Our target was a bulb-type lectin domain-containing protein from Percomorphaceae, possibly just one domain of it: MSKSFISTNQELRRGDSLVSNNGDCKAVFQDDGNFVLYMLIPVSKWIPVWASNTVGPNPYRLILQADTNLVIYDKTYNPVWASGNYDPKGGHQRMRLTLTDDAKLQVEDDAKPIWCNGCRL

Our starting binder was this nanobody: QVQLVESGGGLVQAGDSLRLSCAASGRTSGVLFMGWFRQAPGKERERVASIILIVGVTDYADSVKGRFTISRDNAKRTLYLQMNTLKPEDTAVYYCAARDRSRRDYWGQGTQVTVSS

Co-folded model of the target and the binder:
């Protein structure tokens, strides 16, 4: 797994994480099924910044798809969460899901941000 | 170098409100996090309220949710903590803290808040 990003058609599974370049942010696909972004603050404490809110036994994999959608699926490929960006033609081959030092989790298409975890593009 | 100076502490009675201020100066453009922490005698310093500046997300300790509000005046480079419905267990030295993109932590000298019953 890349430390700060994954690329088109790559995935995260339970136990996997992204870590920002300065080490202050991590996005963790947790064993409880939630995908949670944390920031390290003074006194060595991680605080939650954002979550997919997918606690449960079913969430299994997070995929950055070539149709620009970021989707959490269960084992049988039913979606349980999605970013909601969608190009039905697909074919986007130069995408990243990137975690930045300032706590942005963003989808980039050919280096252009197209989705963010509630932040402004 | 970032300097933080707290003010607004004092002695109040249970149920009262206080507003703490933290004036930030120096090279503040690289600051990613600001927050309020507190330390009561014999206890470890704990997070009270925090704000992540670029995304605007706030976070609170469970013990202060609904009573305390963190906010920031960007023009004055000042962080606030509005503390409502104060309780004796809120008695502590309150510290302003910041963290920059180089992972350096900056602390103010603290302001005492004492809540009598």
């Amino acid at each position: 797994m890349s430390k700060s990003f994954i690329s088109t058609n790559q995935e995260l599974r339970r136990g996997d994480s992204l870590v920002s370049n300065n080490g202050d942010c991590k996005a963790v696909f947790q064993d409880d099924g939630n995908f949670v972004l944390y920031m390290l603050i003074p006194v060595s404490k991680w605080i939650p910044v954002w979550a997919s809110n997918t606690v449960g036994p079913n969430p299994y994999r997070l995929i950055l798809q070539a149709d620009t959608n970021l989707v959490i699926y269960d084992k049988t490929y039913n979606p349980v969460w999605a970013s909601g960006n969608y190009d039905p033609k697909g074919g986007h081959q130069r995408m990243r899901l990137t975690l930045t030092d300032d706590a942005k989790l963003q989808v980039e298409d050919d280096a252009k941000p197209i989705w963010c975890n509630g932040c402004r593009l | 170098q970032v300097q933080l100076v707290e003010s607004g502490g004092g002695l109040v009675q249970a149920g009262d409100s206080l507003r703490l201020s933290c004036a930030a100066s120096g090279r503040t453009s690289g600051v990613l996090f600001m927050g309020w922490f507190r330390q009561a005698p014999g206890k470890e310093r704990e997070r009270v309220a925090s704000i992540i500046l670029i995304v605007g997300v706030t976070d609170y300790a469970d013990s202060v949710k609904g009573r305390f509000t963190i906010s920031r005046d960007n023009a004055k480079r000042t962080l606030y903590l509005q503390m409502n419905t104060l309780k004796p267990e809120d008695t502590a030295v309150y510290y302003c803290a910041a963290r920059d993109r180089s992972r350096r932590d900056y602390w103010g000298q603290g302001t005492q808040v004492t809540v009598s019953s």

Let's begin with the site, numbering each chain sequentially and not by an antibody scheme. The target offered a hydrophobic stretch, with M39, L40, I41, I47 and V49 in strands and P42 and V43 in a loop. Nearby lay the polar residues N22, D24, D101, D102 and K104. The nanobody met the hydrophobic stretch with its framework and all three CDRs, while CDR3 also reached target N22 and D24, and CDR1 and CDR2 reached target D102.

The structures were computed, and every effect you will hear about rests on a model's rating of the predicted interface, not on measurement. Each variant was made from, and compared with, the best design so far, the incumbent.

We began with R101->A in CDR3, and predicted affinity decreased. Alanine kept the backbone hydrogen bond that arginine had made to target N22, and binder R99 even gained one to the backbone of target L40. The contacts did not explain the decline.

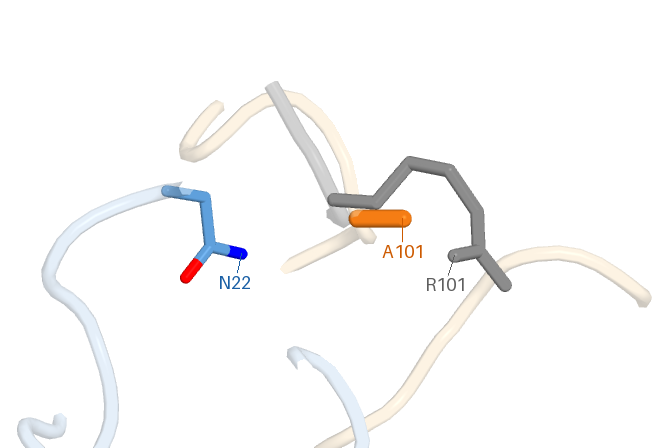
R101->A beside target N22, with the old side chain in gray, the new one in orange and the target in blue. These views use one predicted model apiece and draw its polar contacts as dashes; a bond that most other predictions lack is treated as absent in the text.

V57->I/R101->S, in CDR2 and CDR3, was predicted to be very damaging. The larger isoleucine reached target W50 as well as V49, and serine preserved the backbone bond to target N22, but binder D59 slipped off target I47. The blame could not be divided between the changes.

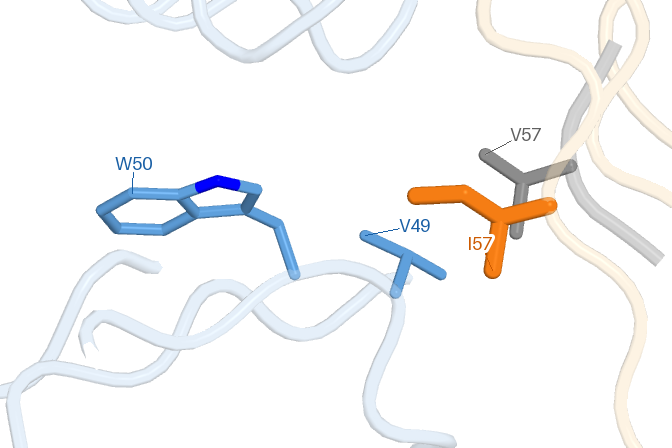
V57->I with target V49 and W50.

With R103->K in CDR3, predicted affinity increased. Lysine still hydrogen-bonded to the backbone of target N22 and lay against D24, although arginine's salt bridge to D24 and packing against N22 were gone. Meanwhile binder R99 settled onto target L40 and I41, and binder L32 reached target D101. Perhaps the slimmer cation let its neighbours fit more closely. This variant became the incumbent.

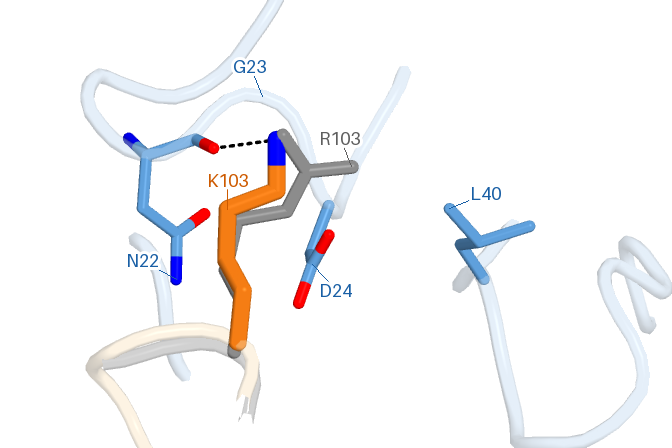
R103->K among target N22, G23, D24 and L40.

Next came S50->T/I52->T in CDR2, and predicted affinity decreased sharply. Position 50 only grazed the target with either residue. At 52, isoleucine had covered target M39 and V49, whereas threonine held only V49, and framework W107 also lost target V43. A polar hydroxyl plausibly suited this greasy patch poorly, though neither change was tested alone.

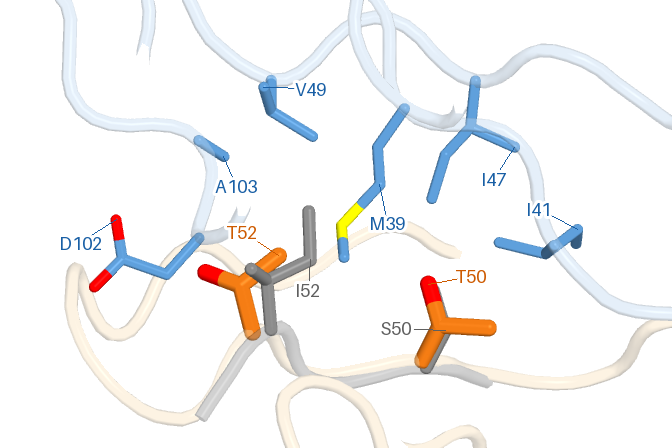
S50->T/I52->T with target residues including M39, I41, I47 and V49.

D59->N/R99->S also brought a large decrease in predicted affinity. In the incumbent, D59 of CDR2 merely brushed target I47 and P48, while R99 of CDR3 paired its charge with target D24 and lay along L40, I41 and P42. Losing that arginine seemed the likelier cause, but the variant could not be placed reliably on the target, so there were no new contacts to check.

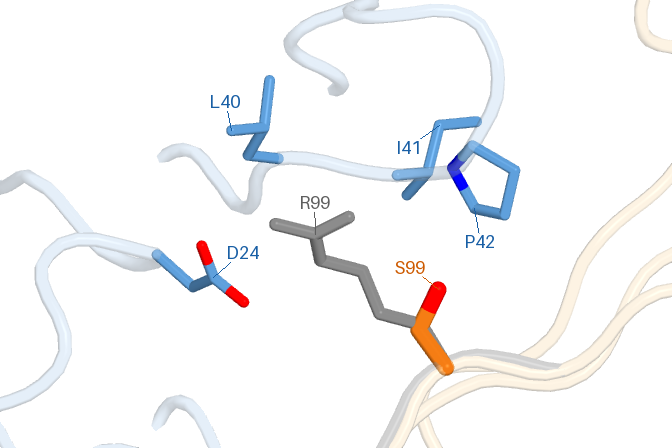
R99->S, laid onto the incumbent's pose, with target D24, L40, I41 and P42.

For I54->F/R101->Q, the prediction was severe damage. In CDR2, I54 had rested against target D102 and K104, and phenylalanine retained only D102. Glutamine kept the backbone bond to target N22. The rigid ring may have fitted badly, but removing R101 could have contributed too.

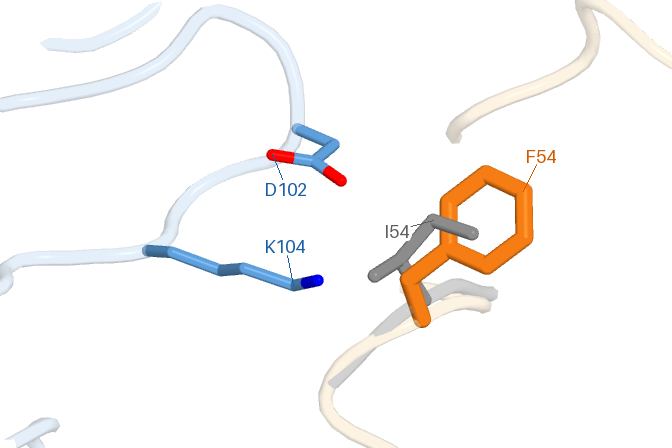
I54->F beside target D102 and K104.

R101->T on its own decreased predicted affinity steeply. Once more the backbone bond to target N22 survived. Elsewhere, binder I52 gained target I47, but binder L32 and I54 lost target D101 and D102 respectively, suggesting that the change loosened the fit along that acidic loop.

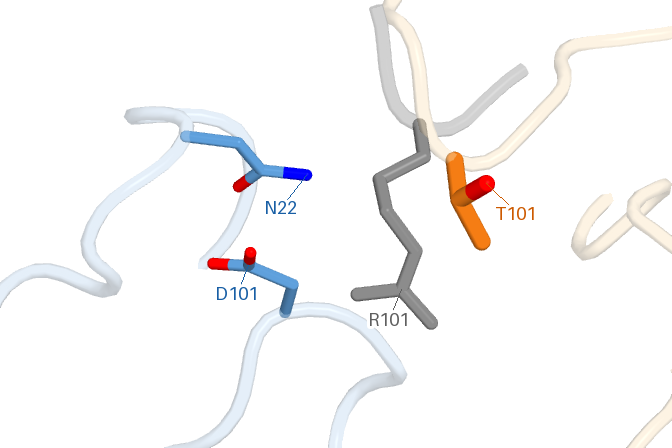
R101->T with target N22 and D101.

The pair I54->R/R99->W was predicted to be highly damaging. R54 stayed against target K104 and hydrogen-bonded to the backbone of D102 and A103. W99, however, kept only target P42, giving up L40, I41 and the D24 salt bridge, which a neutral ring cannot form. The nanobody shifted, gaining some hydrophobic contacts while its L32 left the acidic loop and its F37 left target I41. The new bonds apparently could not make up for the losses.

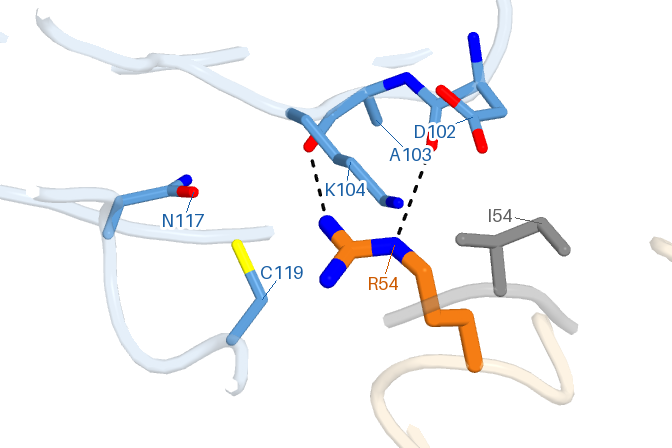
I54->R among target D102, A103, K104, N117 and C119.

With R101->S alone, predicted affinity decreased. This time serine lost the backbone bond to target N22 and made only glancing contact, while binder I52 came off target V49. Either loss might have mattered, although earlier replacements at 101 had fared poorly even with that bond intact.

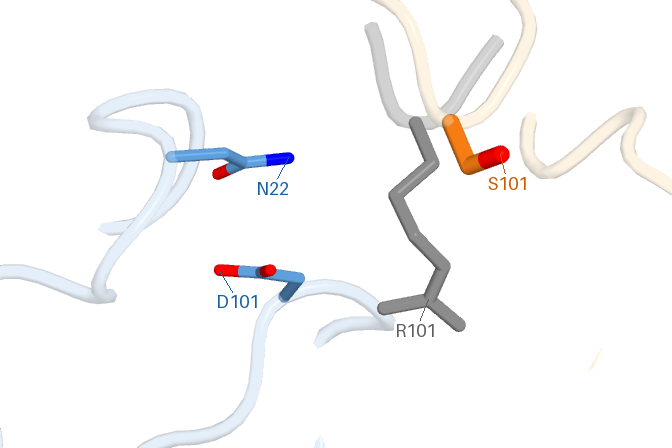
R101->S near target N22 and D101.

L32->N/R99->F was predicted to be damaging. In CDR1, leucine had touched target M39, D101 and D102, but asparagine found no stable partner. Phenylalanine at 99, like tryptophan, held only target P42. Again the binder moved, and its F37 left target I41 and P42. Seeing a shift with both aromatic replacements suggested that R99 helped set the binding orientation.

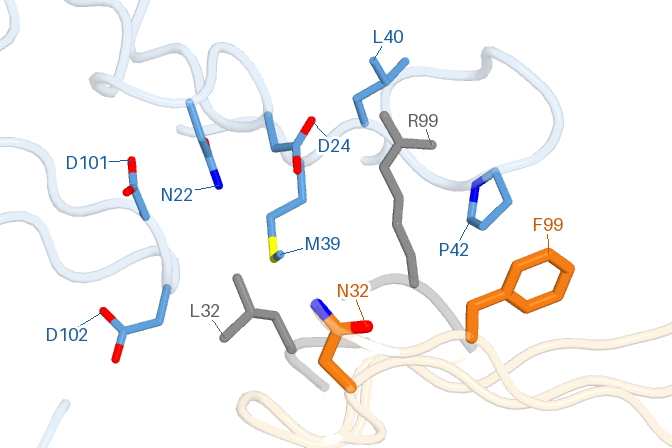
L32->N/R99->F with target residues including D24, M39, P42, D101 and D102.

When I54->P/D100->Y was tried, predicted affinity decreased greatly. Proline kept target D102 but lost K104, and it may also have constrained the CDR2 backbone. In CDR3, D100 had skimmed target D24, and tyrosine made no lasting contact. A new salt bridge from binder R101 to target D102 did not rescue the pair.

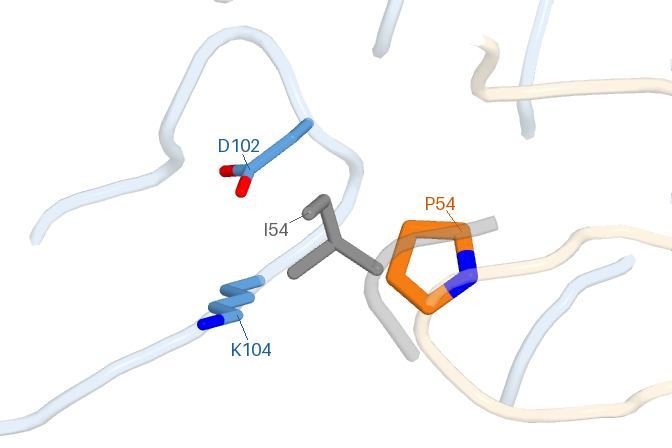
I54->P beside target D102 and K104.

F33->W/D105->W, in CDR1 and CDR3, was predicted to do heavy damage. Both tryptophans kept their predecessors' partners, target I41 and P42 for position 33 and P42 for 105. Yet framework F37 lost those same target residues, even as binder R47 and I52 gained contacts. My reading is that the added bulk crowded F37 away.

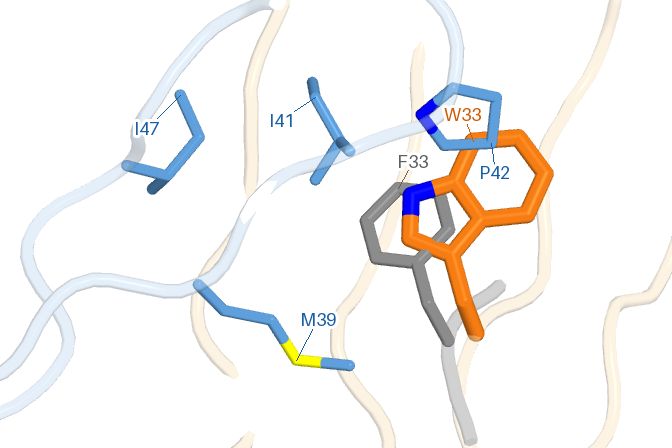
F33->W among target M39, I41, P42 and I47.

D100->E added a single methylene, and predicted affinity decreased. The faint contact with target D24 gave way to no persistent contact. Binder K103 gained a salt bridge to D24, but binder R99 lifted off target L40 and I41, so the cost was possibly indirect, through the shape of CDR3.

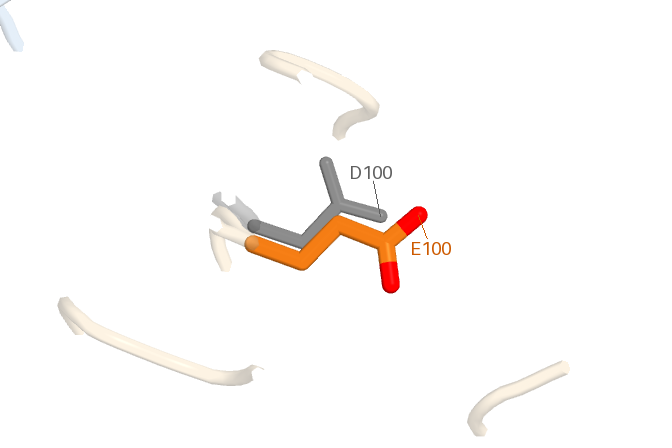
D100->E, with no target residue close enough to be drawn.

A large decrease in predicted affinity followed F33->L/V57->I. Leucine kept target I41 but traded P42 for M39, while isoleucine at 57 sat on target V49 as valine had. Binder R99 also lost its salt bridge to target D24. The ring at 33 may have helped organize this region, but neither change was isolated.

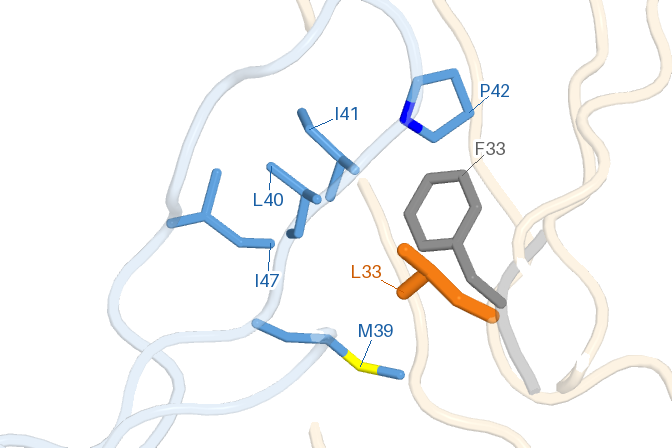
F33->L with target M39, L40, I41, P42 and I47.

L32->A/I54->E was predicted to be advantageous. Alanine withdrew to the fringe of target M39, D101 and D102, where leucine had packed. Glutamate kept isoleucine's contacts with target D102 and K104 and added a salt bridge to K104, despite the like charge of D102 nearby. Binder R101 and K103 also formed salt bridges, to target D102 and D24 respectively. Better charge pairing may have outweighed the lost packing, though the credit belonged to the pair. Both changes joined K103 in the new incumbent.

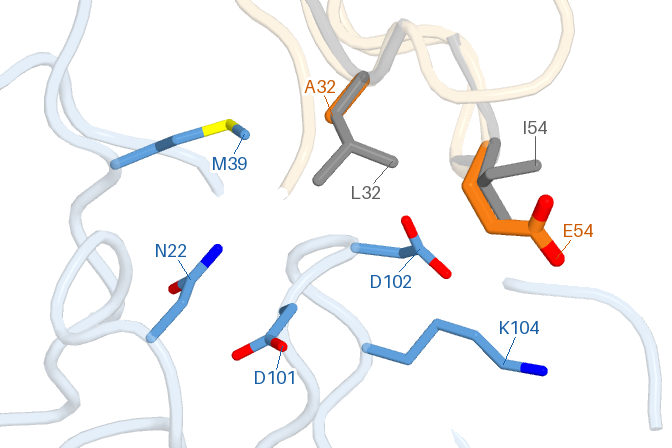
L32->A/I54->E among target N22, M39, D101, D102 and K104.

On that background, I52->V/R101->T increased predicted affinity. Valine held both target M39 and V49, as isoleucine had and the similarly sized threonine had not. T101 gave up the salt bridge to target D102 but kept the backbone bond to N22 and nestled against D101 and D102. Binder A32 gained target D102 and binder F33 gained target M39, while E54 lost its salt bridge. Remember that R101->T alone had been very damaging in the earlier prediction. Either its new surroundings accommodated it or V52 compensated. Both changes were carried forward.

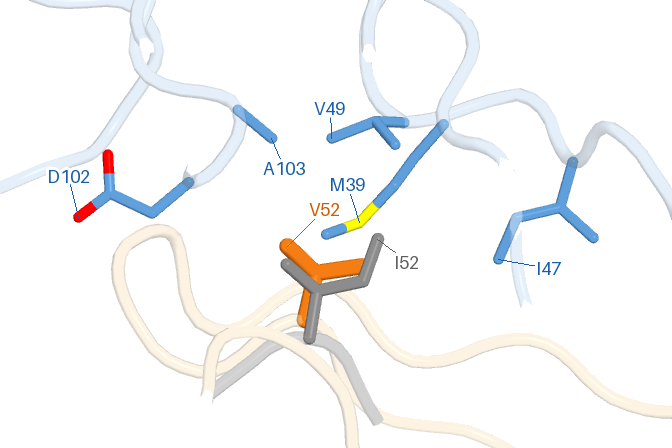
I52->V with target M39, I47, V49, D102 and A103.

D105->V in CDR3 was predicted to be strongly damaging. Valine touched target P42 just as aspartate had, but binder R99 lost its packing against target I41 and P42, gaining only a hydrogen bond to the L40 backbone, and binder V52 lost target V49. The aspartate may have helped hold CDR3, and with it R99, in position.

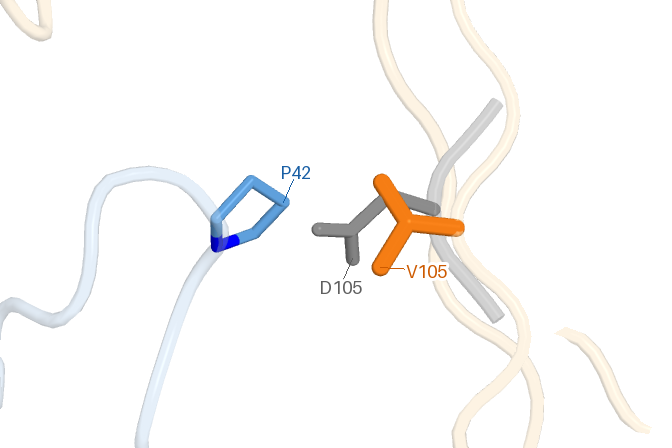
D105->V beside target P42.

The best design overall therefore carried L32->A/I52->V/I54->E/R101->T/R103->K. Its interface was modelled with confidence, and its predicted affinity was far above that of the start. Here is its sequence: QVQLVESGGGLVQAGDSLRLSCAASGRTSGVAFMGWFRQAPGKERERVASIVLEVGVTDYADSVKGRFTISRDNAKRTLYLQMNTLKPEDTAVYYCAARDTSKRDYWGQGTQVTVSS

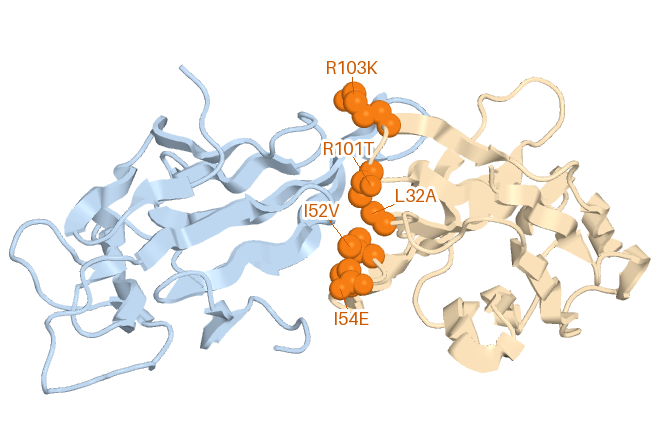
The whole final complex, with the target in pale blue, the binder in pale orange and the side chains changed from the start as orange spheres.

So what did this target want from a binder? The predictions favored a close, largely hydrophobic cover over target I41, P42 and V43, supplied by binder F33, F37 and W107, with R47 and D105 alongside. Over target M39 and V49 they favored an aliphatic residue at binder 52, supported by valine at 57. Facing target D24 they favored positive charge: lysine at 103, and arginine at 99, which also lay along the hydrophobic stretch.

Around target D101, D102 and K104, the preference was for a combination of small A32, acidic E54 and a residue at 101 whose backbone reached target N22. Arginine was favored there in the earlier designs, and threonine only together with A32, V52 and E54.

The predictions argued against replacing R99, lengthening D100 or putting valine at 105. With less certainty, because the changes came in pairs, they also disfavored tryptophan or leucine at 33, a polar residue at 52, isoleucine at 57, and phenylalanine, arginine or proline at 54. Above all, they favored side chains that left their neighbours well seated, since a residue often kept its own contacts while others nearby lost theirs.